# Designing a nanobody against a Pseudomonas aromatic-amino-acid aminotransferase

The target comes from an aromatic-amino-acid aminotransferase of the Pseudomonas syringae group, and may represent one domain of the enzyme. The binding site is mostly helical, with loop residues at its edges, and it mixes hydrophobic and charged side chains.

Target sequence: MLNTPHLREQWLSEVEAMRVRIIDMRTRLVEVLAQKVSGRDFSFILRQSGMFSYTGLTPQQVDELKDVHGIYMLRSGRVCMAGLNEGNIDKVCNAIASLFTH

Starting nanobody: QVQLQESGGGLVEAGGSLRLSCLGSGLISSFYLVGWFRQAPGKEREFVASIALRPGTTNYADSVKGRFTISRDNAKNTVYLQMSSLKPEDTAVYYCAGRDYDNNDVWGQGTQVTVSS

This is the structural model for those sequences.
């Protein structure tokens, strides 16, 4: 049985695996933003923990992400790391980058 | 879905070294976690080592700690298991596994490692 609970637990508990995934996606977010945004440093995100990361975006910028790009985050500027994946990370980062090139 | 292929298995004398390779059919970075498991005849499959691809954190089973090293080479799209100070007890089929962002595990076909005394 390749996908049994005890093999997955030998590797990592489900909680720890989710933590590892969140760290991975946080790191990837910062890497991609660094490639796309030259006027703003997002590396402070790397020092955060938990499921949400504070991006430093203003409520007005968050509203633009929603209204123009269909990208949802909390108006406090926090984004859920668990919601990022291979399929959406580039779209999210492109939308964020557009806030700084106009 | 990225598939995984192990290579580098074979017969080696006790005390010897061997390097296993795990190559993806697509980018290995499609996984956030890659690991090695092994299964000896008549035993359950057991964890050997893992690497979280970002930031590169590794973890090892107690039985291999200090003897085995997991690493990755992004340019070659490959995760390695460097095995040293091999013992007959290390004889097993070694499987590479990756965990994708949908929390699914993908397994390779396995490669035989036989350590002779």
């Amino acid at each position: 049985m390749l996908n049994t609970p005890h093999l997955r637990e030998q590797w990592l508990s489900e909680v720890e695996a989710m933590r590892v995934r969140i760290i991975d996606m946080r790191t990837r977010l910062v890497e991609v933003l660094a490639q796309k945004v030259s006027g703003r440093d997002f590396s402070f995100i790397l020092r955060q923990s938990g499921m949400f990361s504070y991006t430093g975006l203003t409520p007005q910028q968050v509203d633009e992400l929603k209204d123009v790009h269909g990208i949802y985050m909390l108006r406090s500027g926090r984004v859920c790391m668990a919601g990022l994946n291979e399929g959406n990370i580039d779209k999210v980062c492109n939308a964020i980058a557009s806030l700084f090139t106009h | 879905q990225v598939q995984l292929q192990e290579s580098g298995g074979g017969l080696v004398e006790a005390g010897g070294s061997l390097r296993l390779s795990c190559l993806g059919s697509g980018l290995i970075s499609s996984f956030y976690l890659v690991g090695w498991f092994r299964q000896a005849p008549g035993k359950e499959r057991e964890f050997v080592a893992s690497i979280a691809l970002r930031p590169g954190t590794t973890n090892y089973a107690d039985s291999v700690k200090g003897r085995f090293t997991i690493s990755r080479d992004n340019a070659k799209n490959t995760v390695y298991l460097q095995m040293s100070s091999l013992k007959p007890e290390d004889t097993a089929v070694y499987y590479c596994a990756g965990r994708d962002y949908d929390n699914n595990d993908v397994w390779g076909q396995g490669t035989q490692v036989t350590v002779s005394s």

Residues are numbered sequentially along each chain, not by an antibody scheme. Nothing here is measured: the structures are predictions, and every effect on binding reflects a computational judgment of the modelled interface.

Each candidate carries one mutation in the nanobody and is compared with the baseline, the best design so far.

## N103S in CDR3

With N103S, predicted affinity rises. The binder's Asn103 hydrogen-bonds to target Arg8 and Glu14. The shorter serine gives up Glu14 but holds Arg8 through both backbone and side chain, which suggests that Arg8 is the partner that matters here. N103S enters the baseline.

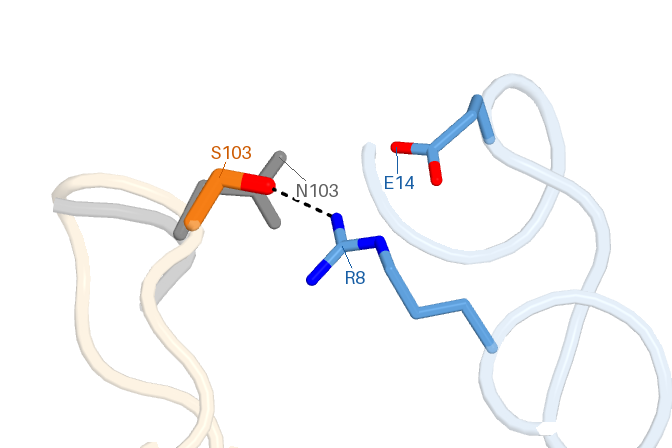
N103S with target Arg8 and Glu14; in the close-ups, the old side chain is gray, the new one orange and target residues blue. The close-ups each come from a single predicted structure, whose polar contacts are dashed; some don't hold up in repeat predictions, and the text doesn't count them.

## Y32W in CDR1

Y32W is predicted to weaken binding severely. In the baseline, the binder's Tyr32 lies against target Val20, Arg21 and Asp24 and hydrogen-bonds to the backbone of Ala17. The tryptophan variant cannot be placed reliably on the target. Its ring is larger and has no hydroxyl, and either difference could spoil the fit.

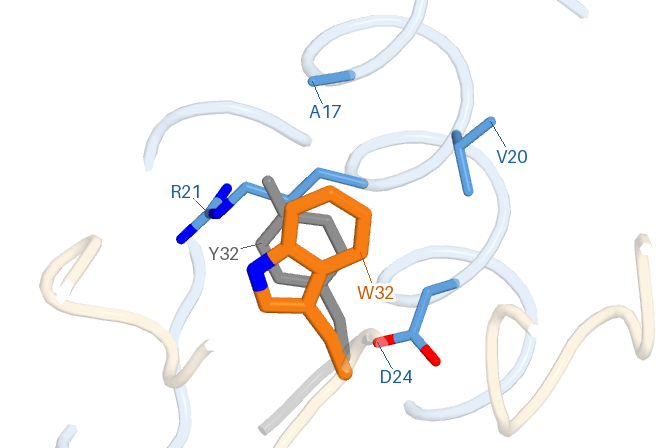
Y32W with target Ala17, Val20, Arg21 and Asp24.

## Y32T in CDR1

The Y32T candidate is far less likely to bind, by the model, and its binding geometry is uncertain. Threonine offers a hydroxyl, but it is probably too short to reach the target's Ala17 backbone or to cover the surface that tyrosine does.

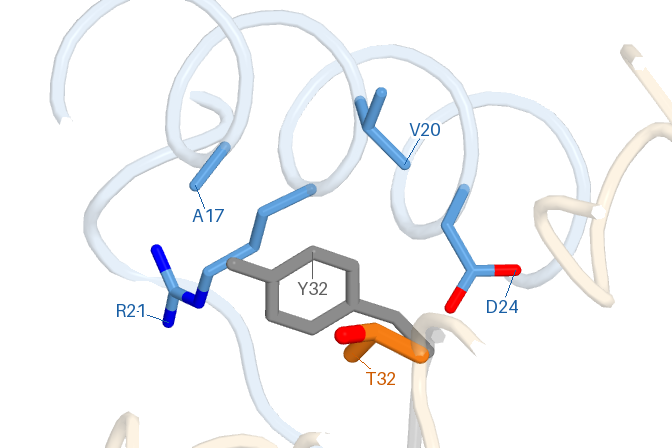
Y32T with target Ala17, Val20, Arg21 and Asp24.

## G35S in CDR1

G35S is predicted to destabilize the complex. The binder's Gly35 only grazes target Trp11, whereas serine rests against the ring and hydrogen-bonds to it. Binder Phe37 and Asp105 also gain contacts, but Ser50 loses its packing on Trp11, and Trp107 its hydrogen bond to the backbone of target Leu2. An added side chain here seems to disturb the neighbors more than it helps, so glycine stays.

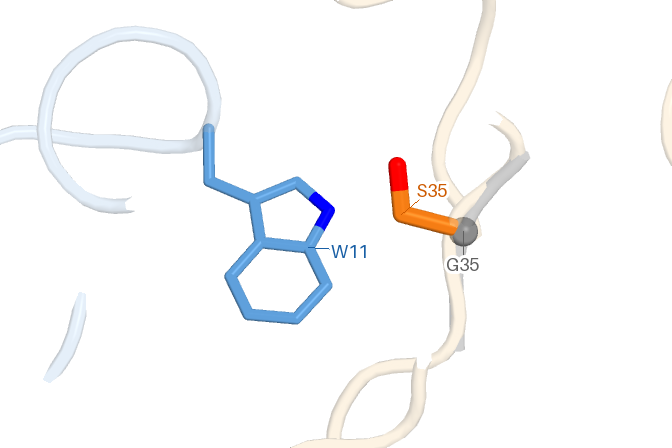
G35S with target Trp11.

## Y32R in CDR1

Predicted affinity falls steeply with Y32R, and no dependable pose emerges. Arginine might be expected to pair with target Asp24, but it would also bring positive charge near Arg21 and replace a rigid ring with a flexible chain.

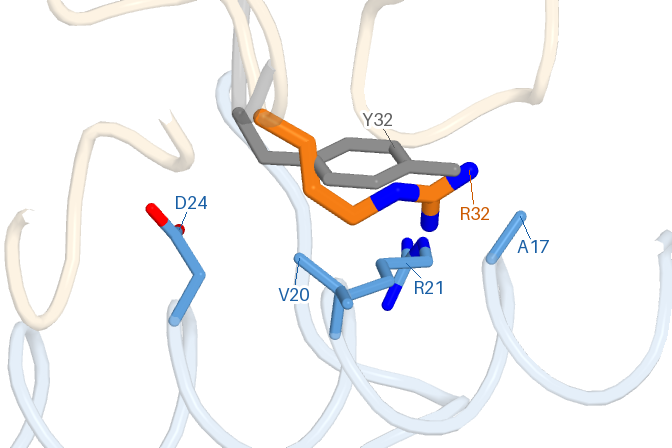
Y32R laid onto the earlier design's pose, with target Ala17, Val20, Arg21 and Asp24.

## A97I in CDR3

With A97I, the modelled interface improves. Both alanine and isoleucine contact target Trp11, but the larger, branched side chain probably fills the space beside the indole ring more completely. Binder Ser50 gains a hydrogen bond to Trp11, while Asp105 no longer lies against it. The baseline now carries N103S and A97I.

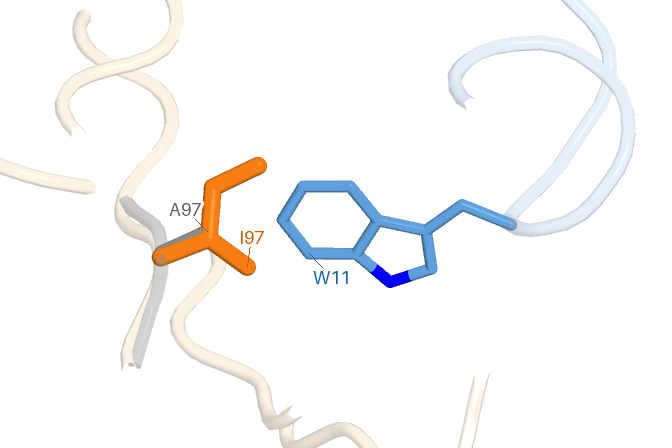
A97I with target Trp11.

## D105S in CDR3

D105S is predicted to destabilize the complex greatly. The binder's Asp105 forms a salt bridge with target Arg8, whereas serine makes no lasting contact with the target. Binder Arg99 moves its charge away from Arg8 and pairs with Glu14, but Leu33 loses target Val20, and Ser50 loses its hydrogen bond to Trp11. The new ion pair apparently cannot make up for these losses.

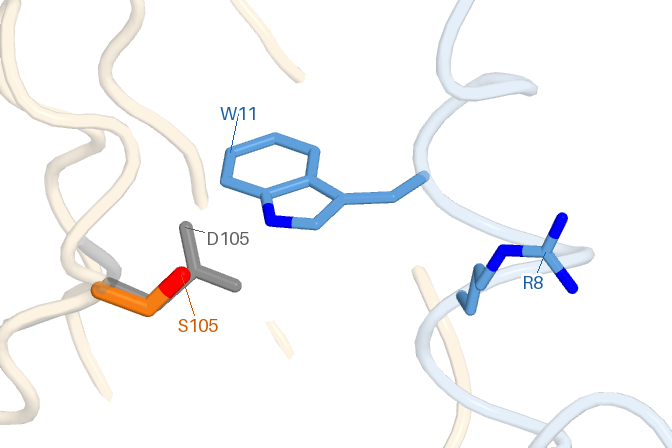
D105S with target Arg8 and Trp11.

## Y101W in CDR3

For Y101W, predicted affinity drops sharply. The binder's Tyr101 nestles against target Arg21, Asp24, Met25 and Asn85, hydrogen-bonding to Asp24 and, through its backbone, to Arg21. With tryptophan, the model finds no convincing arrangement. Extra bulk and the missing hydroxyl are both plausible causes.

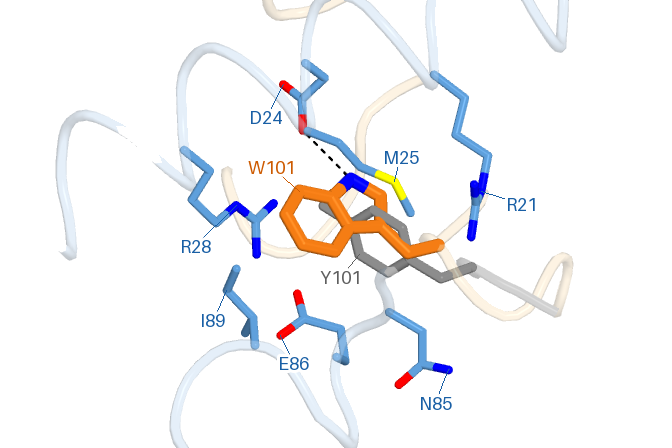
Y101W with target residues including Arg21, Asp24, Met25 and Asn85.

## Y32Q in CDR1

Y32Q makes the nanobody much less likely to bind, by the model, and leaves its placement unresolved. Glutamine can form hydrogen bonds but has no ring to lay against target Val20 and Arg21. Taken with the other replacements, this suggests that the site needs tyrosine's particular combination of shape and hydroxyl.

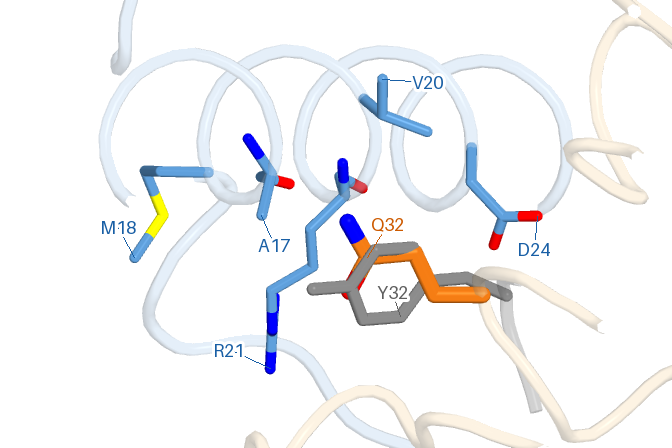
Y32Q laid onto the earlier design's pose, with target Ala17, Met18, Val20, Arg21 and Asp24.

## L33S in CDR1

The modelled interface deteriorates badly with L33S. The binder's Leu33 spans a hydrophobic patch formed by target Trp11, Leu12 and Val20. Serine reaches only Trp11, and although it hydrogen-bonds to the ring, binder Ser50 stops doing so. Leaving the rest of the patch uncovered is the likely cost.

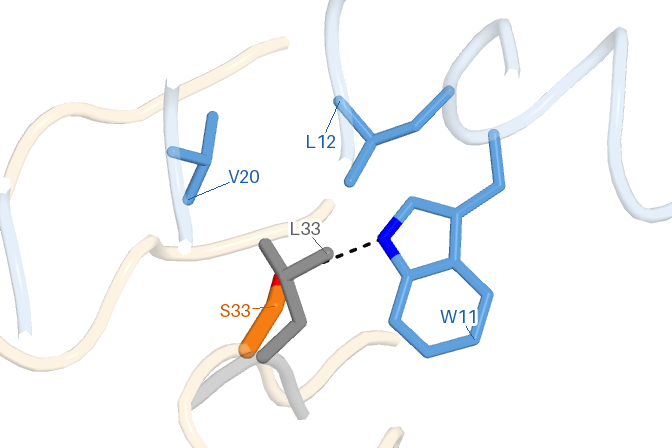
L33S with target Trp11, Leu12 and Val20.

## R99W in CDR3

R99W is predicted to weaken binding greatly. The binder's Arg99 lies against target Trp11, with its positive charge close to that of Arg8. Tryptophan would remove this apparent repulsion, yet the variant has no trustworthy pose. A rigid ring may not fit where a slender, flexible chain does.

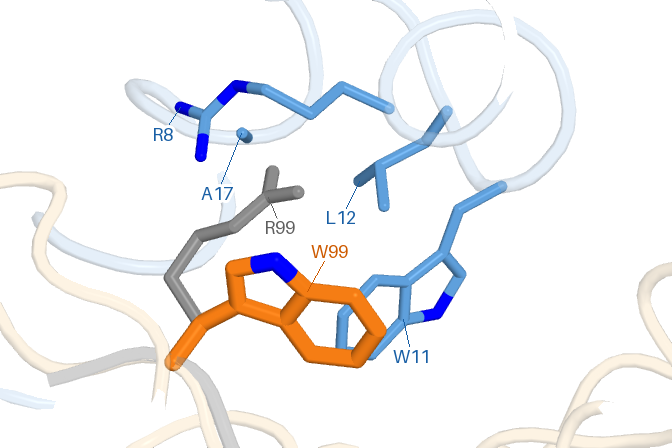
R99W laid onto the earlier design's pose, with target Arg8, Trp11, Leu12 and Ala17.

## L33F in CDR1

With L33F, predicted affinity falls a long way. Phenylalanine touches target Trp11, Leu12 and Val20, just as leucine does, but hydrogen bonds disappear elsewhere: from binder Tyr32 to Ala17, from the Phe47 backbone to Gln10, and from Ser50 to Trp11. The larger ring may wedge the surfaces out of register. Alongside L33S, this points to a need for the right size as well as hydrophobicity.

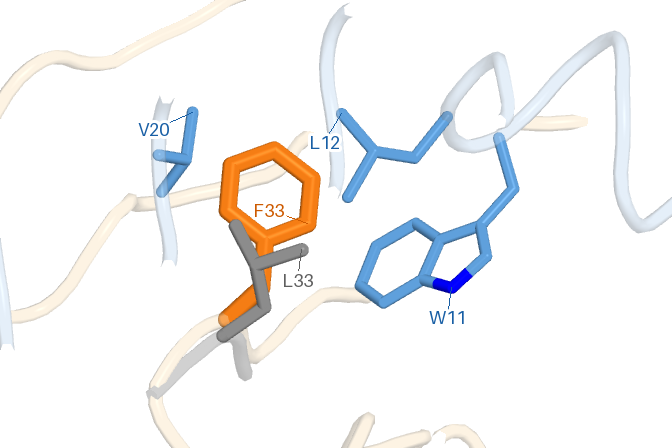
L33F with target Trp11, Leu12 and Val20.

## R54Y in CDR2

R54Y is predicted to destabilize the complex severely. The binder's Arg54 runs along target Asp24, Thr27 and Arg28, forming salt bridges with Asp24 and Glu31. Tyrosine cannot form these, and the variant yields no reliable complex. Pairing with the acidic residues probably outweighs any repulsion from Arg28.

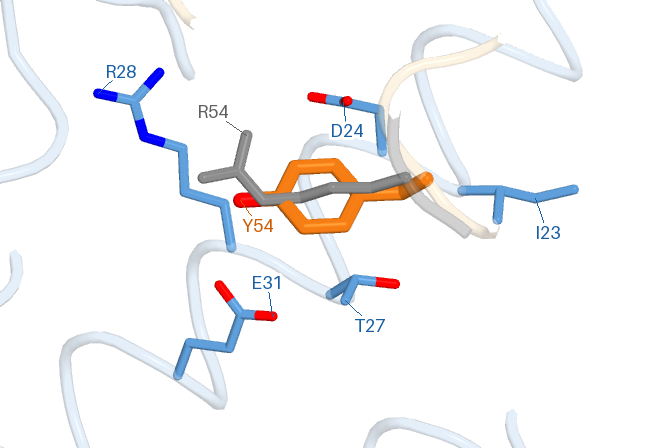
R54Y laid onto the earlier design's pose, with target Ile23, Asp24, Thr27, Arg28 and Glu31.

## R99Y in CDR3

By the model, R99Y is far less likely to bind, and its position on the target is uncertain. Like tryptophan, tyrosine replaces the arginine beside target Trp11 with a neutral ring. Arginine's shape or its charge may be needed, and these variants cannot separate the two.

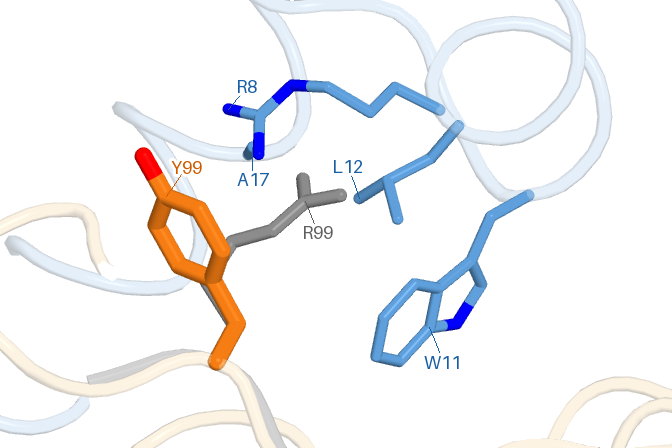
R99Y laid onto the earlier design's pose, with target Arg8, Trp11, Leu12 and Ala17.

## S30K in CDR1

S30K is predicted to strengthen binding. Serine and lysine both only brush target Glu86, so direct contacts do not explain the gain, though longer-range attraction to the glutamate may help. Nearby, the backbone of binder Ser29 gains a hydrogen bond to target Arg28 and Tyr101 settles against Glu86, while Arg54 loses its salt bridge with Glu31. S30K joins the baseline.

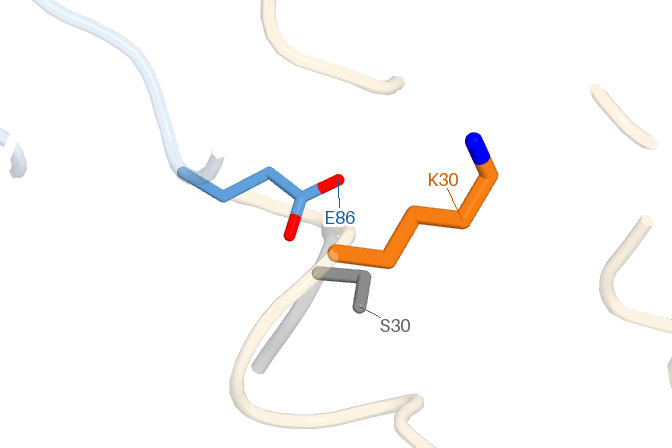
S30K with target Glu86.

## L53I in CDR2

L53I leaves predicted affinity essentially unchanged. Either side chain makes only marginal contact with target Asp24, which may be why the swap matters so little. Binder Arg54 regains its salt bridge with Glu31 to no evident benefit, and the baseline keeps leucine.

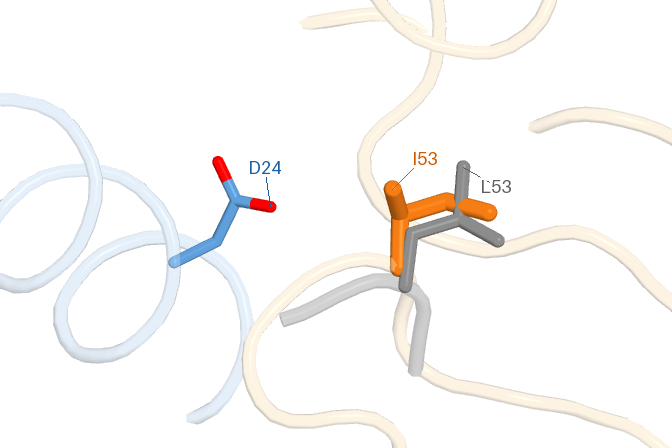
L53I with target Asp24.

## The final design

The best design combines N103S, A97I and S30K. Its interface is modelled with confidence, and it is predicted to bind much more strongly than the starting nanobody.

Final sequence: QVQLQESGGGLVEAGGSLRLSCLGSGLISKFYLVGWFRQAPGKEREFVASIALRPGTTNYADSVKGRFTISRDNAKNTVYLQMSSLKPEDTAVYYCIGRDYDSNDVWGQGTQVTVSS

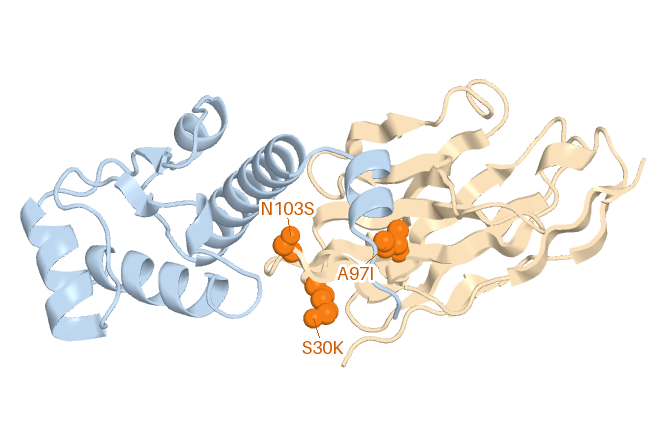
The whole final complex, with the target pale blue, the binder pale orange and the side chains that differ from the start as orange spheres.

## What this target wants from a binder

Around target Trp11, the predictions favor closely fitted side chains: isoleucine at binder position 97, leucine at 33, arginine at 99 and glycine left at 35. Binder Phe37, Phe47 and Ser50 complete this surface, though their importance is untested. At target Arg8, the model prefers an acidic partner at 105 and a small hydrogen-bonding serine at 103.

Along the stretch from target Ala17 to Arg28, the predictions favor tyrosines at binder positions 32 and 101, which supply both packing and hydrogen bonds, and arginine at 54. Pairing that arginine with target Asp24 appears more important than reaching Glu31. At the rim, lysine is preferred to serine at 30, and position 53 accepts leucine or isoleucine.

The predictions argue against new or larger aromatic rings at 32, 33, 54, 99 and 101, against the non-aromatic replacements tried at 32, and against shrinking 33 or 105 to serine. They also discourage chasing an extra hydrogen bond, or removing an apparent charge clash, at the expense of the surrounding fit.